Side-chain swaps in a minibinder against a fungal NodB homology domain-containing protein

Target, a NodB homology domain-containing protein from Fungi incertae sedis: MAGTGTCTTCRPESCETCWETCGICPQPSDVKACPTPNNIGLTFDDGPGEHTPELLDILAAHNIKATFCVIGVLLQQPSHALTLKRIHDEGHTLCSHTWSHQHLMSLTNEEIVSELKTTEDLIVKITGVRPRYVRPPFGEVDDRVRAVMEAMDYKVLMWNL

Starting 70-residue minibinder: RSSIAALARRVRLPLPRGDRPYDVALLVFPDDDGDTFTVYLIYQDADDGSIVEIRKATMDEAALRRLLRQ

Folding the sequences together gives this model.
């Protein structure tokens, strides 16, 4: 049973491994990042989308920072690109969710590289920074896909909210 | 720092019209009165994680605990 860990609170100073105290039990080879000491590991995979600005308003109102794992193809729309810039400027963490949200284990290594590189380049064009994290679509990753991601200097971020 | 969300959790809630459940992210904030909580229900598509709806509710602790057991 995947994701069997439990979590009521993930405090930055007590997140010794930055894993599953918030409800997911990753494999030992997976690395979950604690982006900042006061981040509770809140992550959203939608975006940016139609409702992302409303979510950003809620987070700002409560002084909460989160990680946004963004789908590259969505950034071709100017309104979504502006939302990505807002995510960055408001102090949230950026994470790649690939270009087109495919099942990565069904792709060749070259196709995985293309999914990641195309997304990375557009994020850099919009925000000026390269994301350091990737979250696989559907939470699906095996040792081959991890190796490609790690060779491209990404850390794999599994679902923890 | 002490004012960050008291709880961020995921639950799975079937919608009456949906043919698949949604993953719902809950952001829970204690209200000033000490008796109720403001809860944001962020409905996400289970396959791609996109936010399809955000709802806001006020509930007491008993209702919140029932929701969290989902």
């Amino acid at each position: 049973m995947a994701g069997t860990g439990t979590c009521t609170t993930c405090r930055p100073e007590s997140c010794e491994t930055c894993w599953e105290t918030c409800g997911i039990c990753p494999q030992p080879s997976d690395v979950k990042a604690c982006p900042t000491p006061n981040n509770i590991g809140l992550t959203f995979d939608d975006g940016p989308g139609e409702h992302t600005p409303e979510l950003l308003d809620i987070l700002a109102a409560h002084n909460i920072k989160a990680t946004f794992c963004v789908i590259g193809v969505l950034l071709q729309q100017p309104s979504h690109a502006l939302t990505l810039k807002r995510i960055h400027d408001e102090g949230h963490t950026l994470c790649s969710h690939t270009w087109s949200h495919q099942h990565l284990m069904s792709l060749t290594n070259e196709e995985i590289v293309s999914e990641l590189k195309t997304t990375e380049d557009l994020i850099v064009k919009i925000t000026g920074v390269r994301p350091r994290y990737v979250r696989p679509p559907f939470g699906e990753v095996d040792d081959r896909v991890r190796a490609v991601m790690e060779a491209m200097d990404y850390k794999v971020l599994m679902w923890n909210l | 720092r002490s004012s960050i969300a008291a709880l961020a959790r995921r639950v799975r809630l079937p919608l009456p019209r949906g043919d698949r459940p949604y993953d719902v992210a809950l952001l829970v904030f204690p209200d000033d009165d000490g008796d109720t909580f403001t809860v944001y229900l962020i409905y996400q598509d289970a396959d791609d994680g996109s936010i399809v709806e955000i709802r806001k509710a006020t509930m007491d602790e008993a209702a919140l605990r029932r929701l969290l057991r989902q």

The site combined a target strand carrying Leu42 and Phe44, a helix running from His51 to His62, and loop residues including Asp46, Ile64 and His101. At the start, binder Leu27 and Ile42 lay against the strand, while binder Phe29, Tyr40, Ile51 and Ile54 lined the helix. All structures and outcomes here were computed by a prediction model rather than measured. Each step was compared with the parent, meaning the best design up to that point.

Step 1. Glu53→Gly was predicted to be neutral for binding. This position on the binder's fourth strand only grazed target His51 with either residue, so there was apparently little direct contact to lose. The swap was not kept.

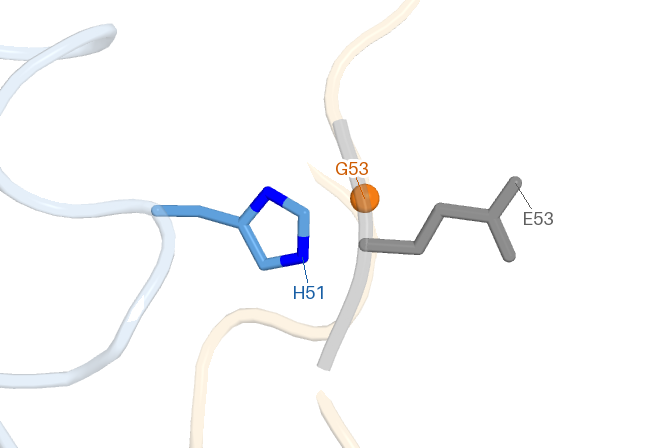
Glu53→Gly beside target His51, with the old side chain in gray, the new residue in orange and the target's residues in blue. Each close-up shows one of several predicted models, with close polar atoms joined by dashes; the text follows the consensus of the predictions, so the two can differ.

Step 2. With Ile51→Val, the binder was expected to bind less avidly, and the parent stayed. Isoleucine in this binder loop rested against target His51 and Leu55. Valine, one carbon shorter, reached only the histidine, which suggested that the hydrophobic contact with the leucine mattered.

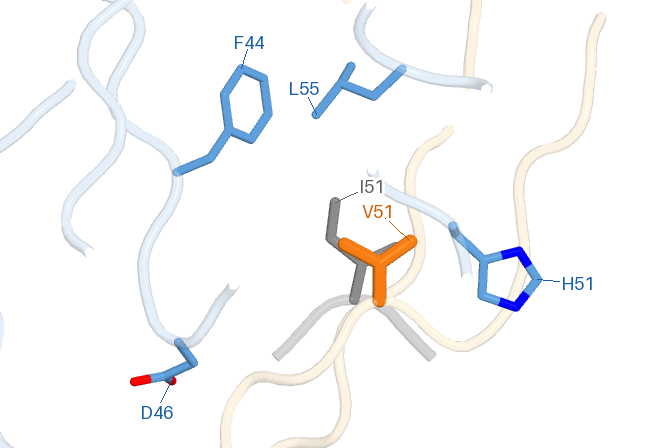
Ile51→Val among target Phe44, Asp46, His51 and Leu55.

Step 3. Modelled engagement of the target by the Ser3→Thr variant was essentially unchanged. Neither residue, in a loop near the binder's N-terminus, made a lasting contact with the target. Serine stayed.

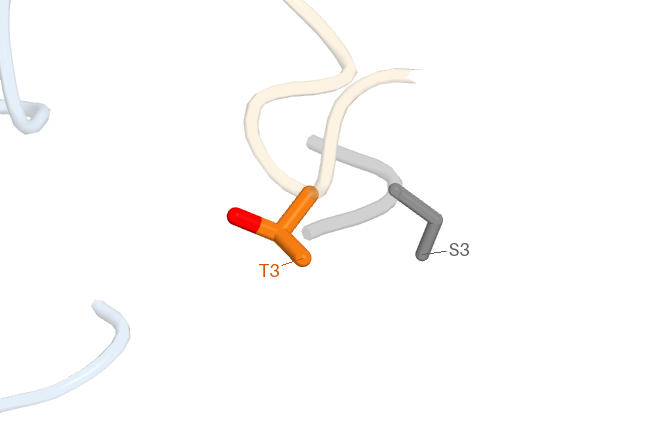
Ser3→Thr, with the old binder overlaid on the new pose and no target residue near enough to draw.

Step 4. Due to Gly49→Asn, the predicted interaction was reinforced, and this variant became the parent. The loop glycine had only brushed target Asp45 and Asp46, whereas asparagine settled against Asp46. An uncharged polar side chain plausibly suited this acidic edge by adding contact without repulsion.

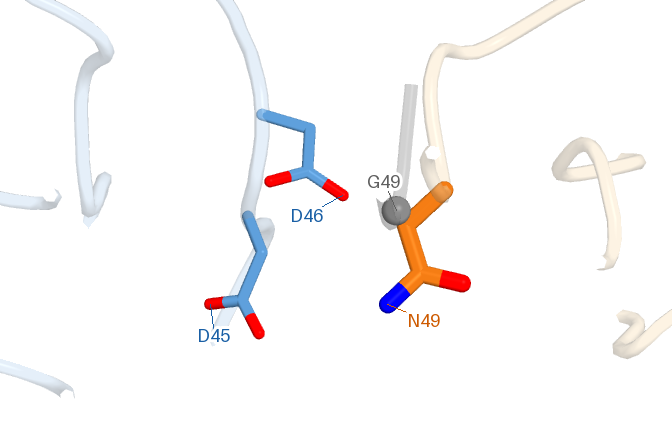
Gly49→Asn next to target Asp45 and Asp46.

Step 5. Per the model, binding after Ser50→Gly moved upward, and the swap was carried forward. Serine had made no consistent contact, while glycine lightly touched target Asp45 and Asp46. The pose shifted, and binder Asn49 lost its packing on target Asp46. Glycine allows backbone angles that other residues disfavor, so the gain may have come from loop shape.

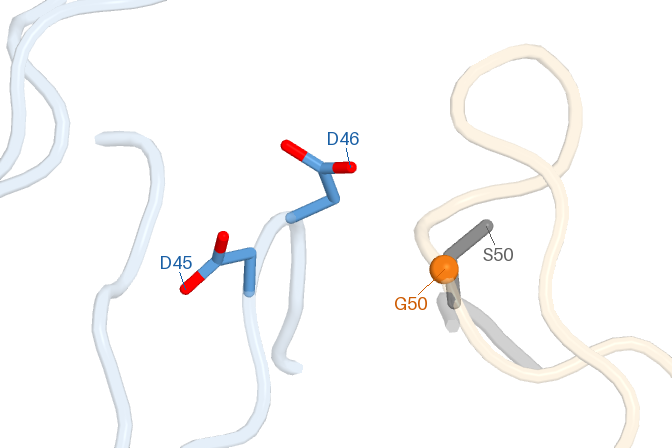
Ser50→Gly near target Asp45 and Asp46.

Step 6. Once Glu53→Gly was introduced into this newer parent, the computed interaction weakened, so glutamate stayed. Both residues again just skimmed target His51, leaving the loss unexplained by contacts. The same swap had been neutral in step 1, so its effect depended on the surrounding sequence.

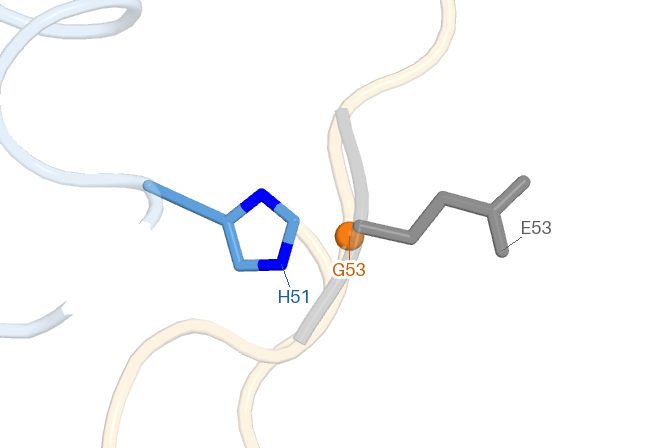
Glu53→Gly in the newer parent, with target His51.

Step 7. Ile4→Pro came out as unfavorable for predicted binding and was dropped. Neither residue in this binder loop held a contact with the target. Any explanation would be indirect, perhaps proline's restriction of the backbone.

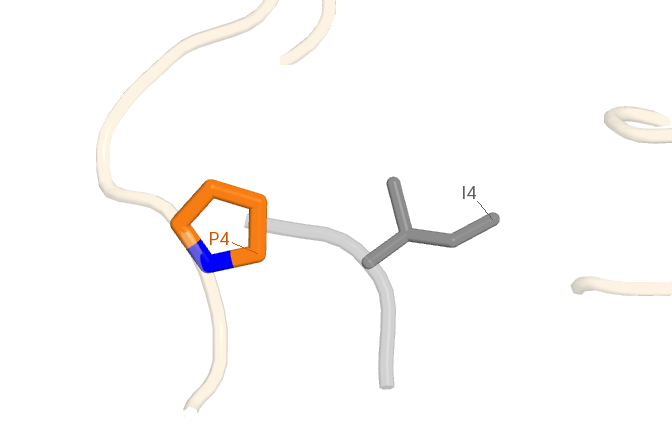
Ile4→Pro, with the old binder superimposed on the new pose and no target residue in drawing range.

Step 8. With Ala5→Asn, Gln44→Ala and Ile51→Met together, the binder was predicted to bind far less avidly, and none was kept. Binder Asn5 gained contact with target Ala33, and Met51 still lay against target His51 and Leu55. On the binder's third strand, alanine lost the glutamine's light touch on target Phe44 and Asp45. The large drop could not be assigned to any one swap.

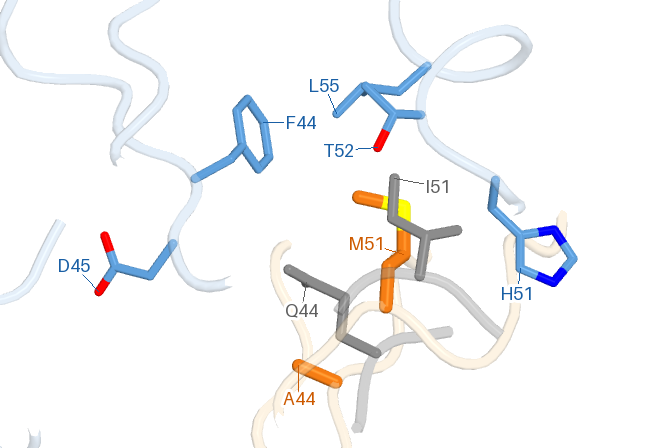
Ile51→Met and Gln44→Ala with target Phe44, Asp45, His51, Thr52 and Leu55.

Step 9. Computed engagement by the variant carrying Ala5→Ser, Asn49→Phe and Ile51→Val waned, leaving the parent in place. Binder position 5 stayed clear of the target. Binder Asn49 had by now come to rest on target Leu74, whereas phenylalanine met target Asp46 and His101. Valine again fell short of target Leu55, a likely contributor given step 2, so the phenylalanine could not be judged separately.

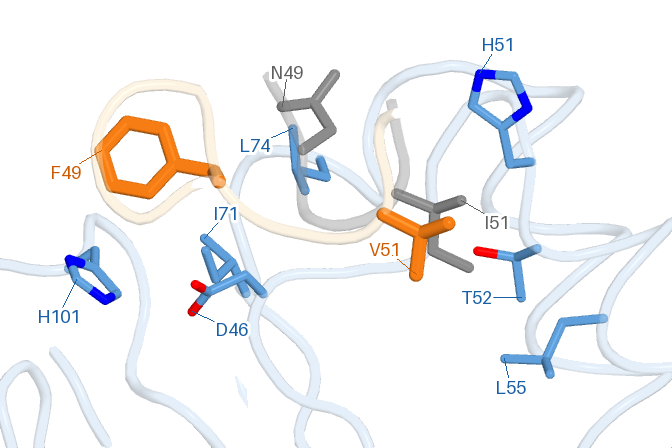
Asn49→Phe and Ile51→Val with target residues including Asp46, His51, Leu55, Leu74 and His101.

Step 10. Due to Tyr40→Pro, the modelled interaction was severely undermined, and tyrosine stayed. From the binder's third strand it had leaned on target Ile58; proline made no stable contact, and the binder took a different pose. Besides removing the ring, proline lacks a backbone NH and may have disrupted the sheet.

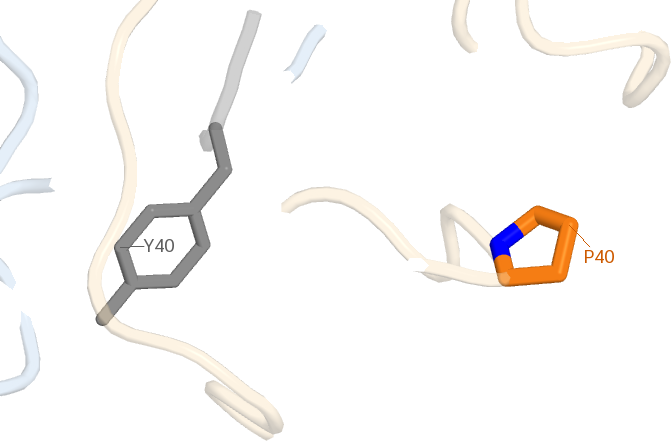
Tyr40→Pro, with the old binder laid over the new pose and no target residue close enough to show.

Step 11. Per the model, binding after Ile54→Glu moved sharply downward, and the swap was discarded. This fourth-strand isoleucine had nestled against target Glu54, Leu55 and Ile58. With glutamate, the binder could not be placed reliably. A negative charge was probably a poor match for two hydrophobic side chains and another acid.

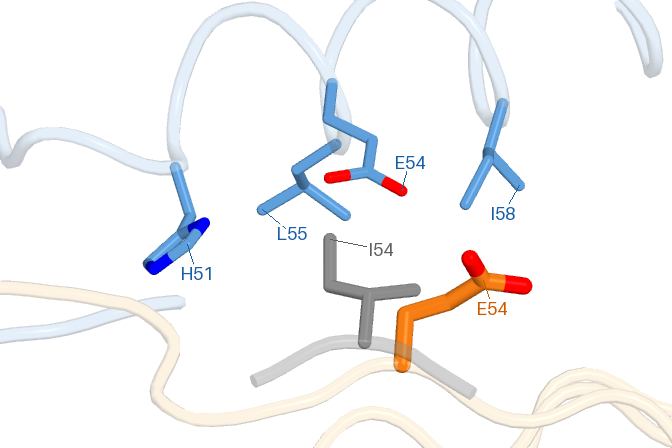
Binder Ile54→Glu with target His51, Glu54, Leu55 and Ile58.

Step 12. Once Ile51→Tyr was introduced, the predicted interaction weakened greatly, so isoleucine remained. Its packing against target His51 and Leu55 disappeared, and tyrosine found no steady partner. Where valine had seemed too short, this ring was probably too bulky.

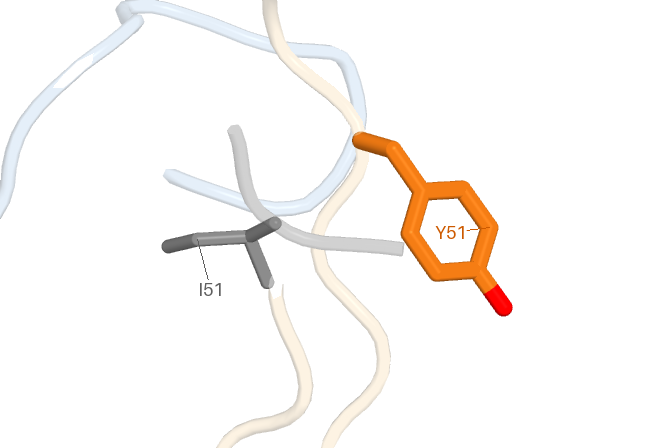
Ile51→Tyr, with the old binder aligned to the new pose and no target residue near enough to appear.

Step 13. Phe29→Tyr was computed to be strongly unfavorable for binding and was not kept. Both rings, on the binder's second strand, lay against target His62 and Ile64, and binder Arg10 even regained a starting hydrogen bond to the backbone of target Thr43. These contacts did not explain the loss, though partly burying the added hydroxyl may have been costly.

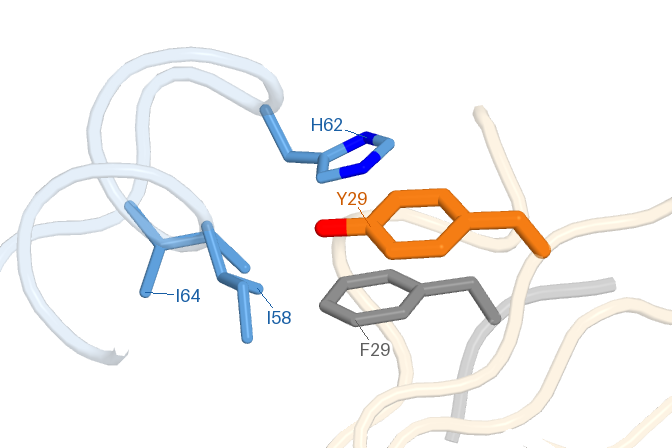
Phe29→Tyr beside target Ile58, His62 and Ile64.

Step 14. With Ala25→Val, Tyr43→Trp and Ala46→Val, the binder was expected to bind more avidly, and all three entered the parent. Both alanines had made only glancing contact. Now second-strand Val25 pressed against target Phe44, and loop Val46 against target Asp46 and His101, while binder position 43 still had no regular partner. Binder Tyr40 also gained packing and a hydrogen bond with target His62. The valines may have filled gaps, but no swap was tested alone.

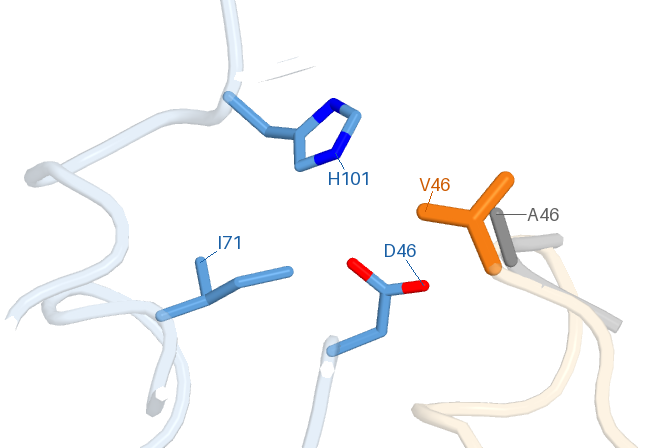
Ala46→Val with target Asp46, Ile71 and His101.

Step 15. Predicted engagement by the Phe29→Asn variant waned steeply, and phenylalanine stayed. Asparagine kept contact with target His62 but lost Ile64, and binder Val46 came away from target Asp46 and His101. Together with step 13, this suggested that the spot preferred a large, fully nonpolar side chain.

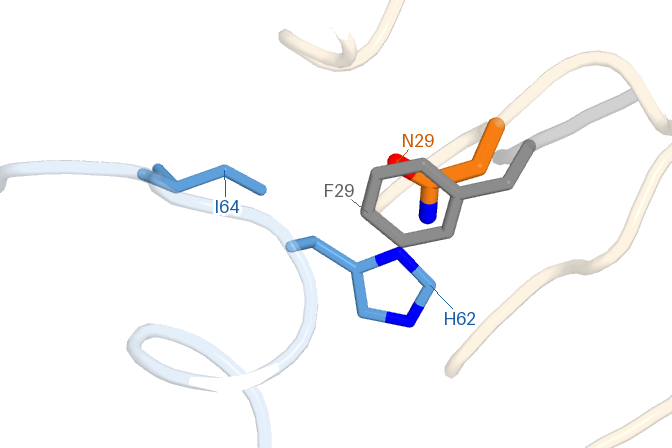
Phe29→Asn next to target His62 and Ile64.

Step 16. Due to Ala8→Val, Tyr40→Phe and Ile51→Asn, the computed interaction was badly undermined, and the set was dropped. Position 8, on the binder's first strand, went from brushing target Leu42 and Leu161 to brushing target Ile40 and Leu42. Binder Phe40 kept target Ile58 but lost both packing and the hydrogen bond with His62. Binder Asn51 traded packing on target His51 and Leu55 for a hydrogen bond to the backbone of target Glu50. Elsewhere, binder Gln44 and Val52 gained contacts while Val46 and Asn49 lost theirs. The new contacts apparently did not repay the lost packing, though no single swap could be blamed.

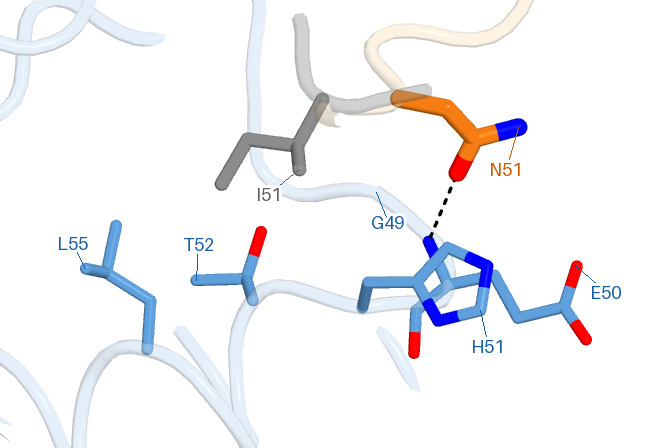
Ile51→Asn among target Gly49, Glu50, His51, Thr52 and Leu55.

Step 17. Per the model, binding after Leu27→Lys fell far below the parent's, so leucine stayed. From the binder's second strand it had rested on target Leu42, and the lysine variant gave no trustworthy pose. The likely reason was the cost of burying a charge on a hydrophobic surface.

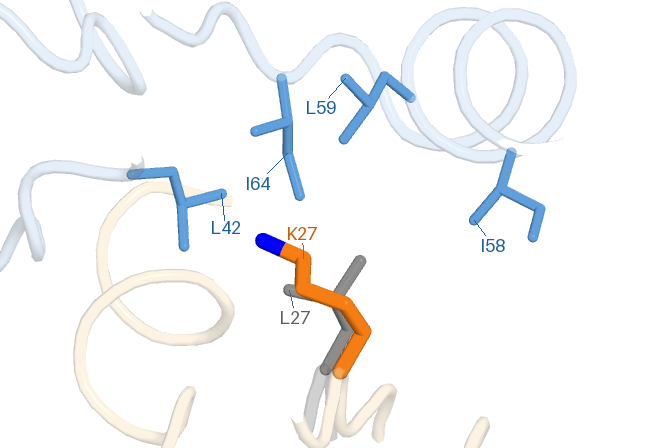
Leu27→Lys, with the variant laid onto the parent's pose beside target Leu42, Ile58, Leu59 and Ile64.

The best design came from step 14 and carried Ala25→Val, Tyr43→Trp, Ala46→Val, Gly49→Asn and Ser50→Gly. Its predicted binding was far better than the starting design's, and its interface was modelled with confidence.

Final sequence: RSSIAALARRVRLPLPRGDRPYDVVLLVFPDDDGDTFTVYLIWQDVDDNGIVEIRKATMDEAALRRLLRQ

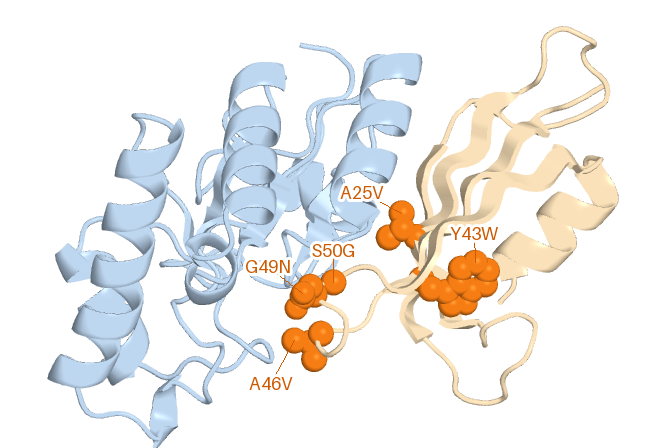
The final complex, with the target in pale blue, the binder in pale orange and the side chains that differ from the start as orange spheres.

Overall, the predictions favored a hydrophobic binder face across the target's strand and helix: Leu27 on target Leu42, Phe29 on target His62 and Ile64, Ile51 on target His51 and Leu55, and Ile54 on target Glu54 and Leu55. Binder Tyr40 supplied a ring for target Ile58 and a hydrogen bond to His62. Binder Val25 and Ile42 covered target Phe44, and the backbone of binder Val52 hydrogen-bonded to target His51, although none of these three was tested alone. In the binder loop near the target's acidic edge, the predictions favored polar Asn49, flexible Gly50 and, as part of a combined swap, compact Val46. They disfavored charge at binder positions 27 and 54, polar groups at 29, proline at 4 or 40, a shorter or much bulkier residue at 51 and, once the loop had changed, glycine at 53.